A Small Helical Binder for a Fungal Ricin B Lectin Domain Protein

Our target is a Ricin B lectin domain-containing protein from Polyporaceae, a family of fungi; the sequence shown may be only one domain of it. Proteins with this kind of domain often bind sugars.

Target sequence: MKTFFAVLATALTAASYVEAAIPNNTPLHINSHLDSGLALTLANNVPTAFLLVDSPGSSTPSDLSLFNLTAGEQYGQIFHDDLCITANGVTPGNALVVDTCSDDPAQLWWMAESRLTIQNADNNCITLCDEALRAVVLLEACNITIADRQEWKTFVAITRPDL

The binder is a minibinder, a helical protein of 84 residues.

Starting binder sequence: FYKLGIMALNEPDPQVILNALKLVIRKLPEGDAEELRKLVEVFEKIAAENGNDPEKLAKDPAYIEIKKKIRVFLEMVVEKYENQ

The predicted pose of the binder on its target:
């Protein structure tokens, strides 16, 4: 005796939405969209070290260009070990550093695949100032006229080498 | 902003210092920018002569001295433009 089920997946013209999402708690390289050879990198693995750009994965003996997002594409922290990307002053022109992760709102960033910016609640963006290895990055007002210097792409670094 | 240069002088990597000072130069009025550029040129030569090695540089009296000169200059810049 054969049981039939008319459990057909309806062949739907309903739109399937496929968007790449930035994962939480996954090691990422965060590369400049303008120059993929430049990734966000800790100058040193200590509190108050500058955030700068360097070749992704170039640091030894550990990869100081690896970052995790606490909340993926939601407003959250961007961290390496116990150090979070921190605005050293929330106004434009200030340096970006890493500091011990805390409840400080200066450590809260929003990054999404659909926007590519890394921005705080005050509409200020992490900005590439010079296209040079070991150049510091600054907090600047998010501005479409310089968007190419404020756009970053994520790549899963260690757990997915085929990416 | 100009405090970025003073903060950077604490970095062991001379390339990080150099890159931060270039940003400061870009934002300074022309006269002060030229003065800092001359100091940075000397800094860069001293760093390169030591292979940009932080351990050698930390012990080089010329490197210590040029960083002090740059710090003094930047402290004057901050005082002069503190209303930013």
């Amino acid at each position: 005796m054969k049981t039939f089920f008319a459990v057909l997946a309806t062949a739907l013209t309903a739109a399937s939405y496929v968007e790449a999402a930035i994962p939480n708690n996954t090691p990422l390289h965060i590369n400049s969209h303008l120059d993929s050879g430049l990734a966000l990198t800790l100058a040193n693995n200590v509190p108050t070290a500058f955030l700068l750009v360097d070749s992704p994965g170039s640091s030894t003996p550990s990869d100081l260009s690896l970052f995790n997002l606490t909340a993926g594409e939601q407003y959250g922290q961007i961290f390496h070990d116990d150090l979070c990307i921190t605005a050293n002053g929330v106004t434009p022109g200030n340096a970006l550093v890493v500091d011990t992760c805390s409840d400080d709102p200066a450590q809260l960033w929003w990054m999404a695949e659909s926007r590519l910016t890394i921005q705080n609640a005050d509409n200020n963006c992490i900005t590439l100032c010079d296209e040079a290895l070991r150049a510091v990055v600054l907090l600047e007002a998010c501005n479409i006229t310089i968007a190419d210097r404020q756009e970053w792409k994520t790549f899963v670094a260690i757990t997915r080498p085929d990416l | 902003f100009y405090k970025l240069g003073i903060m950077a002088l604490n970095e062991p990597d001379p390339q990080v210092i150099l890159n931060a000072l270039k940003l400061v130069i870009r934002k300074l009025p022309e006269g002060d920018a030229e003065e800092l550029r001359k100091l940075v040129e000397v800094f860069e030569k001293i760093a390169a002569e030591n292979g940009n090695d932080p351990e050698k540089l930390a012990k080089d009296p010329a490197y210590i001295e040029i960083k002090k000169k740059i710090r003094v200059f930047l402290e004057m810049v901050v005082e002069k433009y503190e209303n930013q």

How does this starting design sit on the target? The model can't say with confidence, so we begin without a trustworthy list of contacts. Keep in mind that all structures and binding outcomes here are computed from a modelled interface, not measured. Each mutant is built on the best design so far, the incumbent, and replaces it only if it is predicted to bind better. The starting design is the first incumbent.

Q: If you tried M7V + L23F in the binder, what outcome for binding would you anticipate?

A: A decline is predicted, so the starting design stays. Met7 lies in the binder's first helix and Leu23 in its second. One mutation shortens a flexible side chain, and the other swaps a branched one for an aromatic ring. Neither the old residues nor the new ones have a reliable pose, so the contacts can't explain the result, and we can't tell which mutation does the harm.

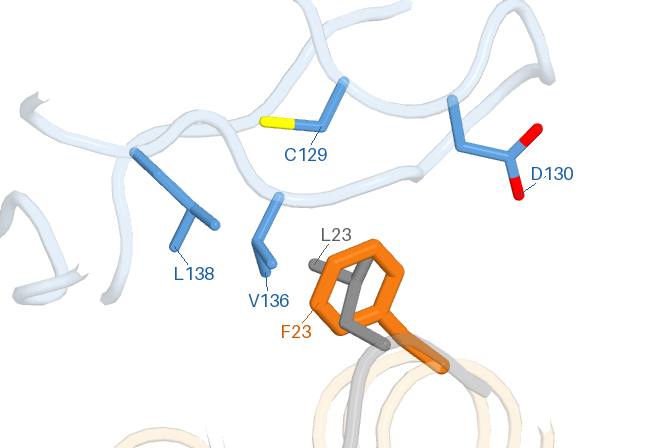
L23F in the binder, with the old side chain gray, the new one orange, and target residues Cys129, Asp130, Val136 and Leu138 blue. The close-ups each come from a single predicted structure, whose polar contacts are dashed; the text follows the consensus of the predictions, so the two can differ.

Q: Should L4M + A8F be avoided, going by the model?

A: Yes, predicted binding drops, and the starting design remains the incumbent. Both positions are in the first helix. Leu4 becomes a longer, more flexible methionine, while tiny Ala8 becomes a bulky phenylalanine. Again there is no dependable pose before or after, so the cause stays open and the blame can't be divided.

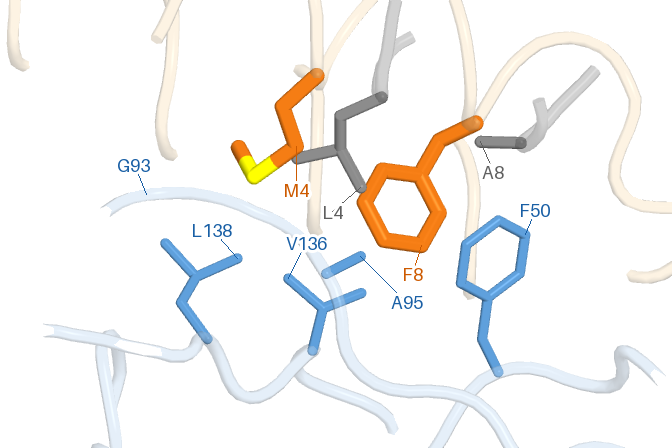
L4M and A8F in the binder's first helix, near target residues Phe50, Gly93, Ala95, Val136 and Leu138.

Q: Is F1M an upgrade over the incumbent for predicted binding?

A: Yes, it's a predicted upgrade, and F1M is carried forward. Residue 1 sits in the loop at the start of the binder. Phe1 has no reliable pose to compare with, but Met1 lightly touches the target's Gly93. Perhaps a flexible, unbranched side chain settles here more easily than a rigid ring, though so slight a contact explains little by itself.

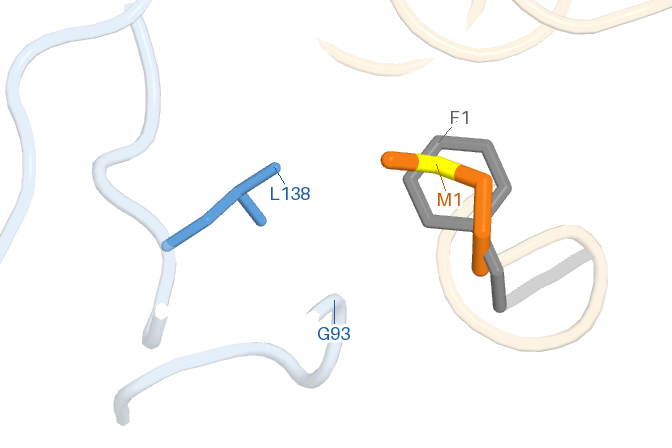
F1M at the start of the binder, near target residues Gly93 and Leu138.

Q: How would you classify the effect of E11L + P12S on modelled interface affinity: enhancing, neutral or detrimental?

A: Detrimental, and by a large margin in the prediction; the F1M design stays. Both residues are in the loop between the first two helices. In the incumbent, Glu11 hydrogen-bonds to the target's Asn44 and to the backbone of Phe50, and it also packs against the Phe50 side chain. Pro12 makes only a light contact with Asn44. The mutant has no reliable pose. Leucine can't make side-chain hydrogen bonds, which probably hurts, but P12S changes at the same time and its share is unknown.

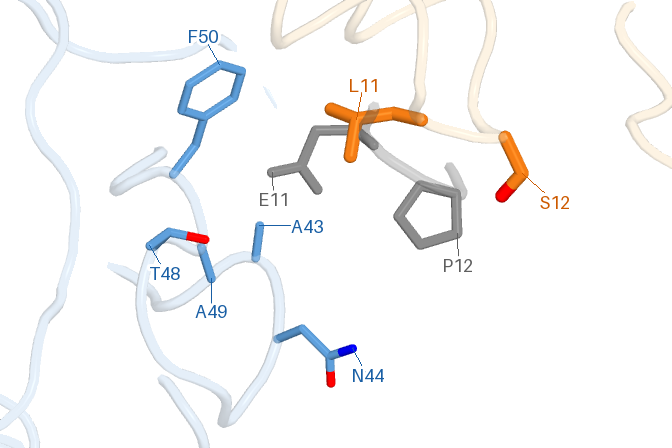
E11L and P12S in the binder's loop, near target residues Ala43, Asn44, Thr48, Ala49 and Phe50.

Q: Does A8L give this binder better predicted affinity for the target than the incumbent has?

A: No, much poorer affinity is predicted, and the incumbent stays. Ala8, in the first helix, rests against the target's Phe50. With leucine there, the confident pose is gone. The likely reason is size: the model seems to have little room for a larger side chain beside Phe50.

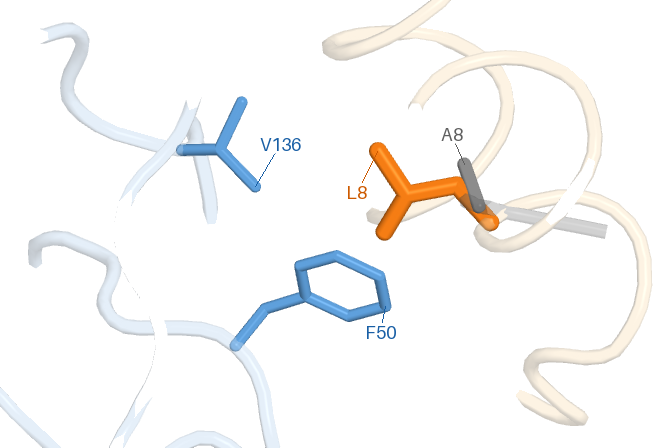
A8L in the binder's first helix, near target residues Phe50 and Val136.

Q: In the computational model, does Y2F tighten or loosen the complex with the target?

A: Neither; the modelled complex holds about as well as before, and the incumbent is kept. Tyr2 is at the start of the first helix and has no lasting contact with the target. Phe2 has none either. The mutation removes only a hydroxyl group, and since that group isn't engaging the target, its loss plausibly costs nothing.

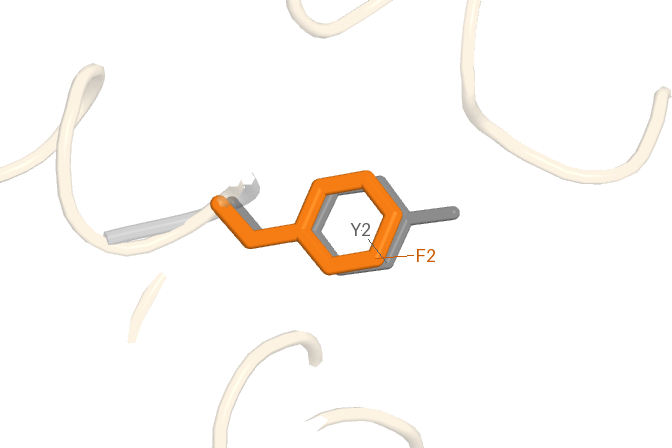
Y2F in the binder's first helix, with no target residue close enough to be drawn.

Q: If you tried Q15L in the binder, what outcome for binding would you anticipate?

A: A decline, according to the prediction, so the incumbent stays. Gln15, in the second helix, lies against the target's Arg134. Leu15 keeps no steady contact there. A polar side chain probably suits a charged arginine better than a greasy one does.

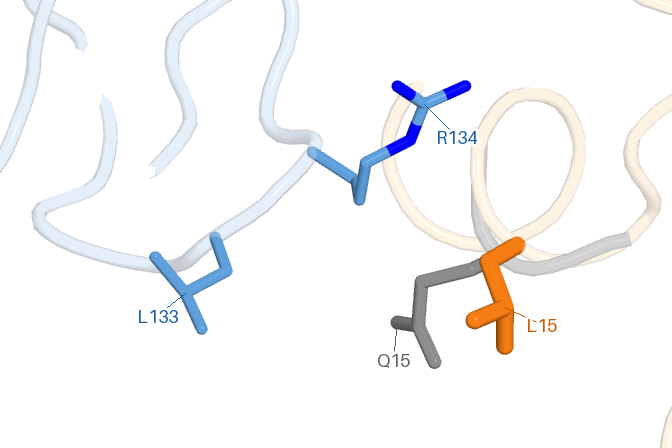
Q15L in the binder's second helix, near target residues Leu133 and Arg134.

Q: Should E11Y be avoided, going by the model?

A: Yes, predicted binding falls sharply, and Glu11 stays in the incumbent. This time the loop position changes alone. Glu11's hydrogen bonds to Asn44 and to the backbone of Phe50, along with its packing on Phe50, give way to a mutant with no reliable pose. Tyrosine can hydrogen-bond and can stack on aromatic rings, so lost polarity isn't the whole story; its bulk may be what this spot can't take.

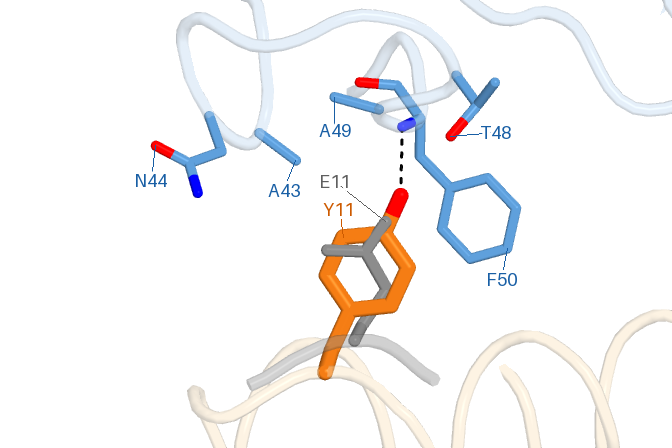
E11Y in the binder's loop, near target residues Ala43, Asn44, Thr48, Ala49 and Phe50.

Q: Is L4I an upgrade over the incumbent for predicted binding?

A: No, it's a sideways move in the prediction, and Leu4 is retained. Leu4, in the first helix, packs against the target's Phe50, Ala95 and Leu138. Ile4 packs against the same three. The two side chains are equally greasy and nearly equal in size, which probably accounts for the tie.

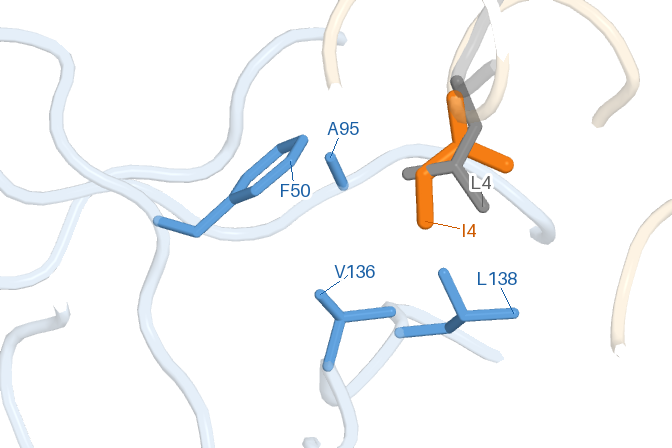
L4I in the binder's first helix, near target residues Phe50, Ala95, Val136 and Leu138.

Q: How would you classify the effect of R26W on modelled interface affinity: enhancing, neutral or detrimental?

A: Detrimental, the model predicts, and the incumbent stays. Arg26, in the second helix, forms a salt bridge with the target's Asp130. Trp26 has no reliable pose. Tryptophan carries no positive charge to pair with the aspartate, and that is the likely cost.

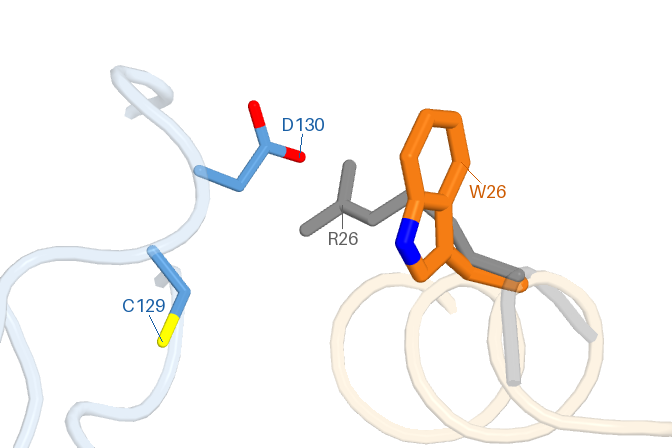
R26W in the binder's second helix, near target residues Cys129 and Asp130.

Q: Does R26Y give this binder better predicted affinity for the target than the incumbent has?

A: No, poorer affinity is predicted, and Arg26 stays. The salt bridge with Asp130 disappears, and Tyr26 finds no steady contact to replace it. Tyrosine has a polar hydroxyl but, like tryptophan, no positive charge, so the same inference holds.

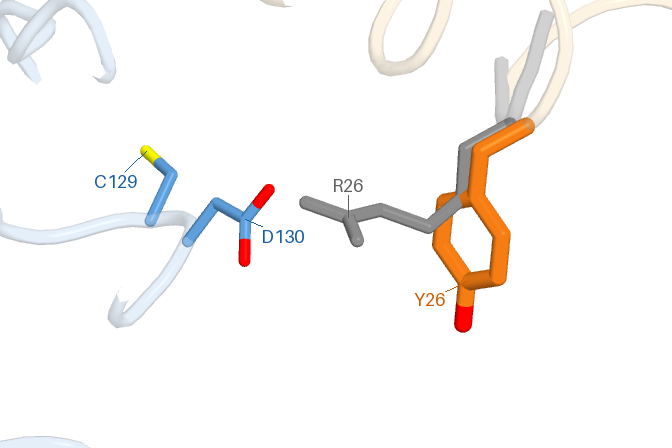
R26Y in the binder's second helix, near target residues Cys129 and Asp130.

Q: In the computational model, does E11Q + I70L tighten or loosen the complex with the target?

A: It tightens the complex, by the model's estimate, and both mutations are carried forward. In the loop, Gln11 gives up Glu11's hydrogen bond to Asn44. It now hydrogen-bonds to the backbone of both Thr48 and Phe50, and packs on Ala49 and Phe50. Residue 70, in the fifth helix, has no steady target contact before or after. Elsewhere, the binder's Met7 gains packing on Ala95, while Val16 loses its packing on Arg134. Glutamine's uncharged amide may suit the target's backbone better than a carboxylate, but the mutations come as a pair, so the credit isn't settled.

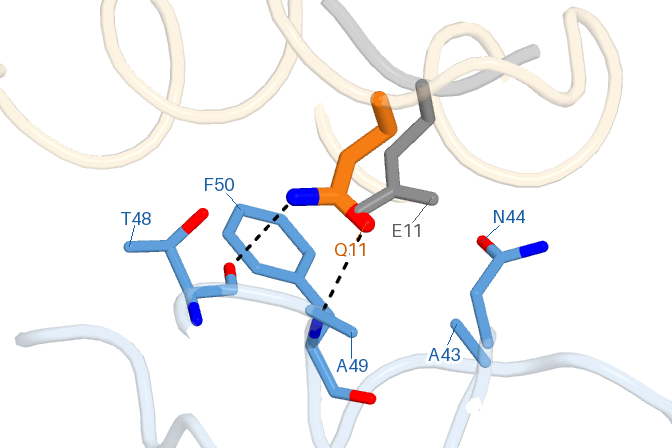
E11Q in the binder's loop, near target residues Ala43, Asn44, Thr48, Ala49 and Phe50.

Q: If you tried A8W in the binder, what outcome for binding would you anticipate?

A: A steep decline is predicted, and the new incumbent keeps Ala8. The alanine's packing on Phe50 is replaced by a mutant without a reliable pose. Tryptophan is far larger than alanine, so crowding is again the likely reason, as with leucine here.

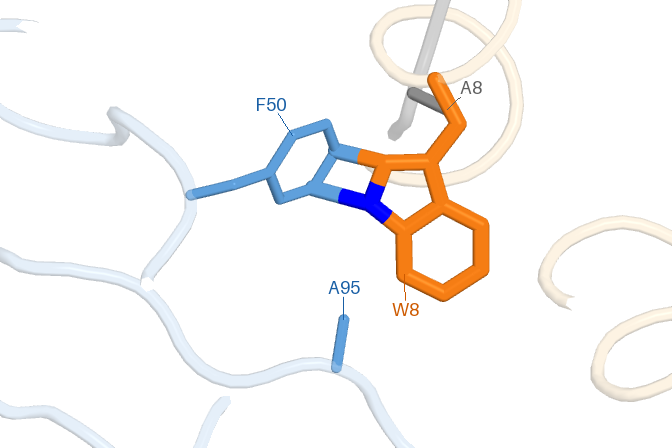
A8W in the binder's first helix, near target residues Phe50 and Ala95.

Q: Should R26K be avoided, going by the model?

A: Not necessarily; it's predicted to be neutral, and the incumbent stays as it is. Lys26 keeps the salt bridge with Asp130 that Arg26 makes. Both side chains are long and positively charged, which is apparently what matters at this position.

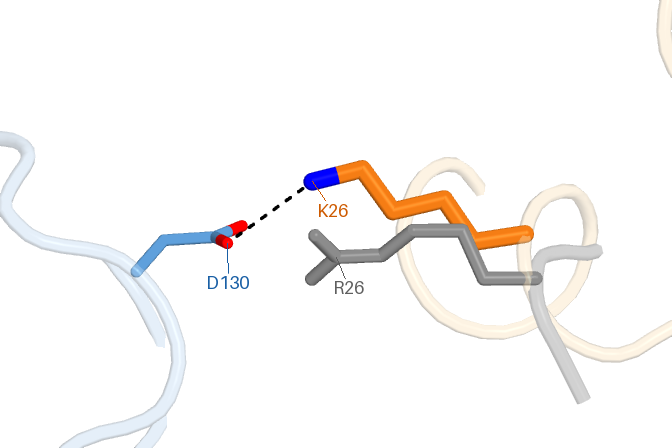
R26K in the binder's second helix, near target residue Asp130.

Q: Is L4S an upgrade over the incumbent for predicted binding?

A: No, it's a severe downgrade in the prediction, and Leu4 stays. Leu4 packs on Phe50, Ala95 and Leu138, whereas Ser4 leaves the model without a reliable pose. Serine is small and polar, so it probably can't fill the greasy space that leucine and isoleucine both fill.

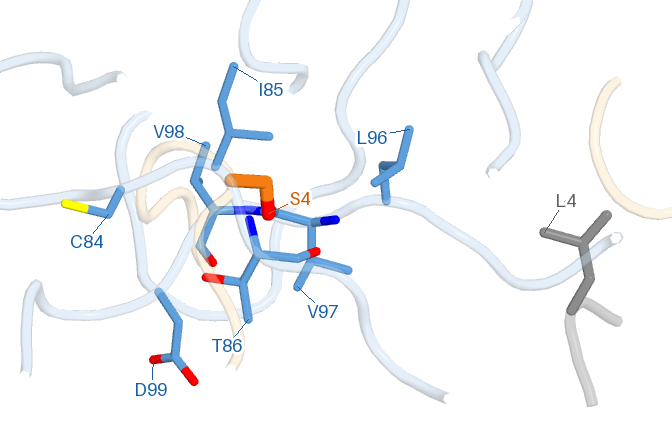
L4S laid onto the earlier design's pose, with target residues Cys84, Ile85, Thr86, Leu96, Val97, Val98 and Asp99 drawn.

Q: How would you classify the effect of P12E on modelled interface affinity: enhancing, neutral or detrimental?

A: Enhancing, the model predicts, and P12E is carried forward. In the loop, Pro12 merely packs against the target's Asn44, while Glu12 hydrogen-bonds to it. Proline's side chain can't hydrogen-bond and glutamate's can, which plausibly explains the gain. Val16 also picks up packing on Leu52.

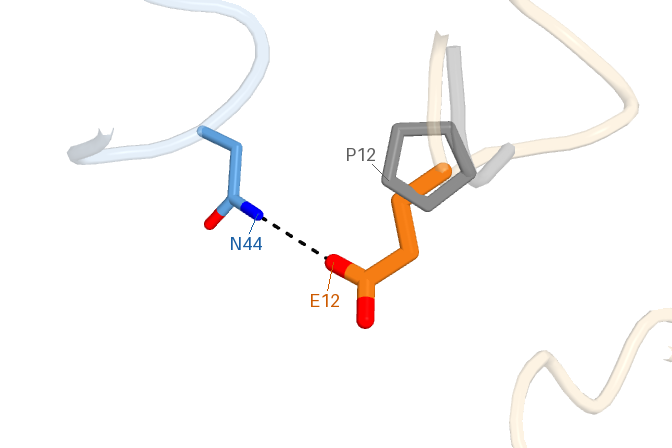
P12E in the binder's loop, near target residue Asn44.

Q: Does N19G give this binder better predicted affinity for the target than the incumbent has?

A: No, far poorer affinity is predicted, and Asn19 stays. In the second helix, Asn19's side chain hydrogen-bonds to the backbone of the target's Arg134. Gly19 has no side chain to do so and keeps no steady contact. Losing that bond is the likely cost.

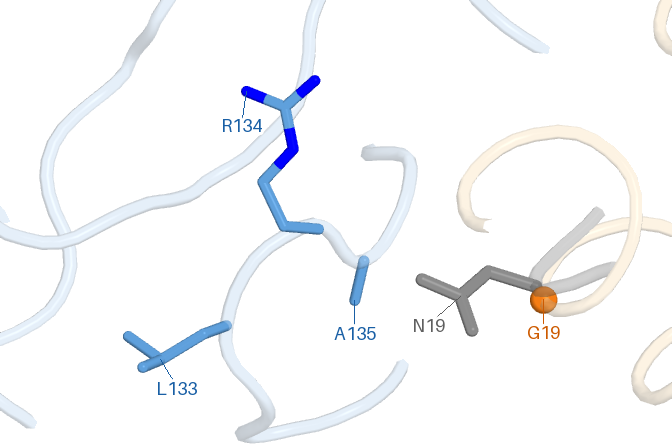
N19G in the binder's second helix, near target residues Leu133, Arg134 and Ala135.

So the best design overall is the P12E mutant, which carries F1M, E11Q, I70L and P12E together. It is predicted to bind far better than the starting design, and its modelled interface is a confident one.

Final binder sequence: MYKLGIMALNQEDPQVILNALKLVIRKLPEGDAEELRKLVEVFEKIAAENGNDPEKLAKDPAYIEIKKKLRVFLEMVVEKYENQ

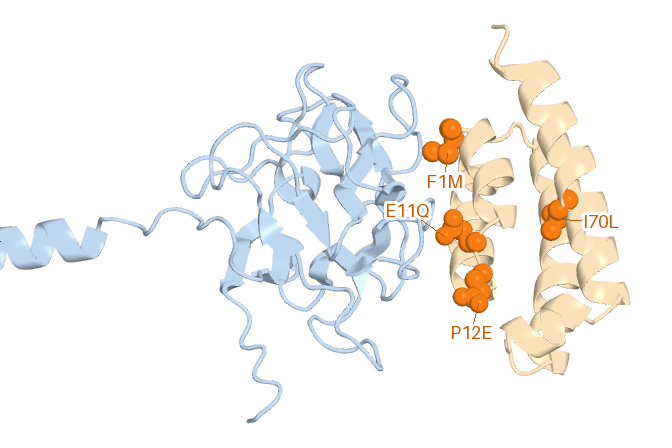
The whole final complex, with the target pale blue, the binder pale orange, and the side chains that differ from the start shown as orange spheres.

What, then, does this target want from a binder? The predictions favor a greasy first helix built around the target's Phe50. Position 4 needs a medium-sized greasy side chain, leucine or isoleucine, to reach Phe50, Ala95 and Leu138; avoid small polar ones. Position 8 needs to stay as small as alanine. At position 1, methionine is favored over phenylalanine, and in the final model it packs on Gly93 and makes a backbone hydrogen bond to Asn94.

In the loop, position 11 wants a side chain that can hydrogen-bond to the target's backbone without tyrosine's bulk. Glutamine looks best, though its test came paired with I70L. Position 12 favors glutamate, facing Asn44.

Along the second helix, position 15 favors glutamine over leucine, position 19 wants asparagine rather than glycine, and position 26 needs a positive charge for Asp130, from arginine or lysine. The final model also shows Asp13 in a salt bridge with Arg134, Val16 packing on Ala43, Phe50 and Leu52, and Leu23 packing on Leu138. Asp13 and Val16 are never varied, and Leu23 changes only alongside Met7, so their importance is a reasonable guess rather than a tested lesson.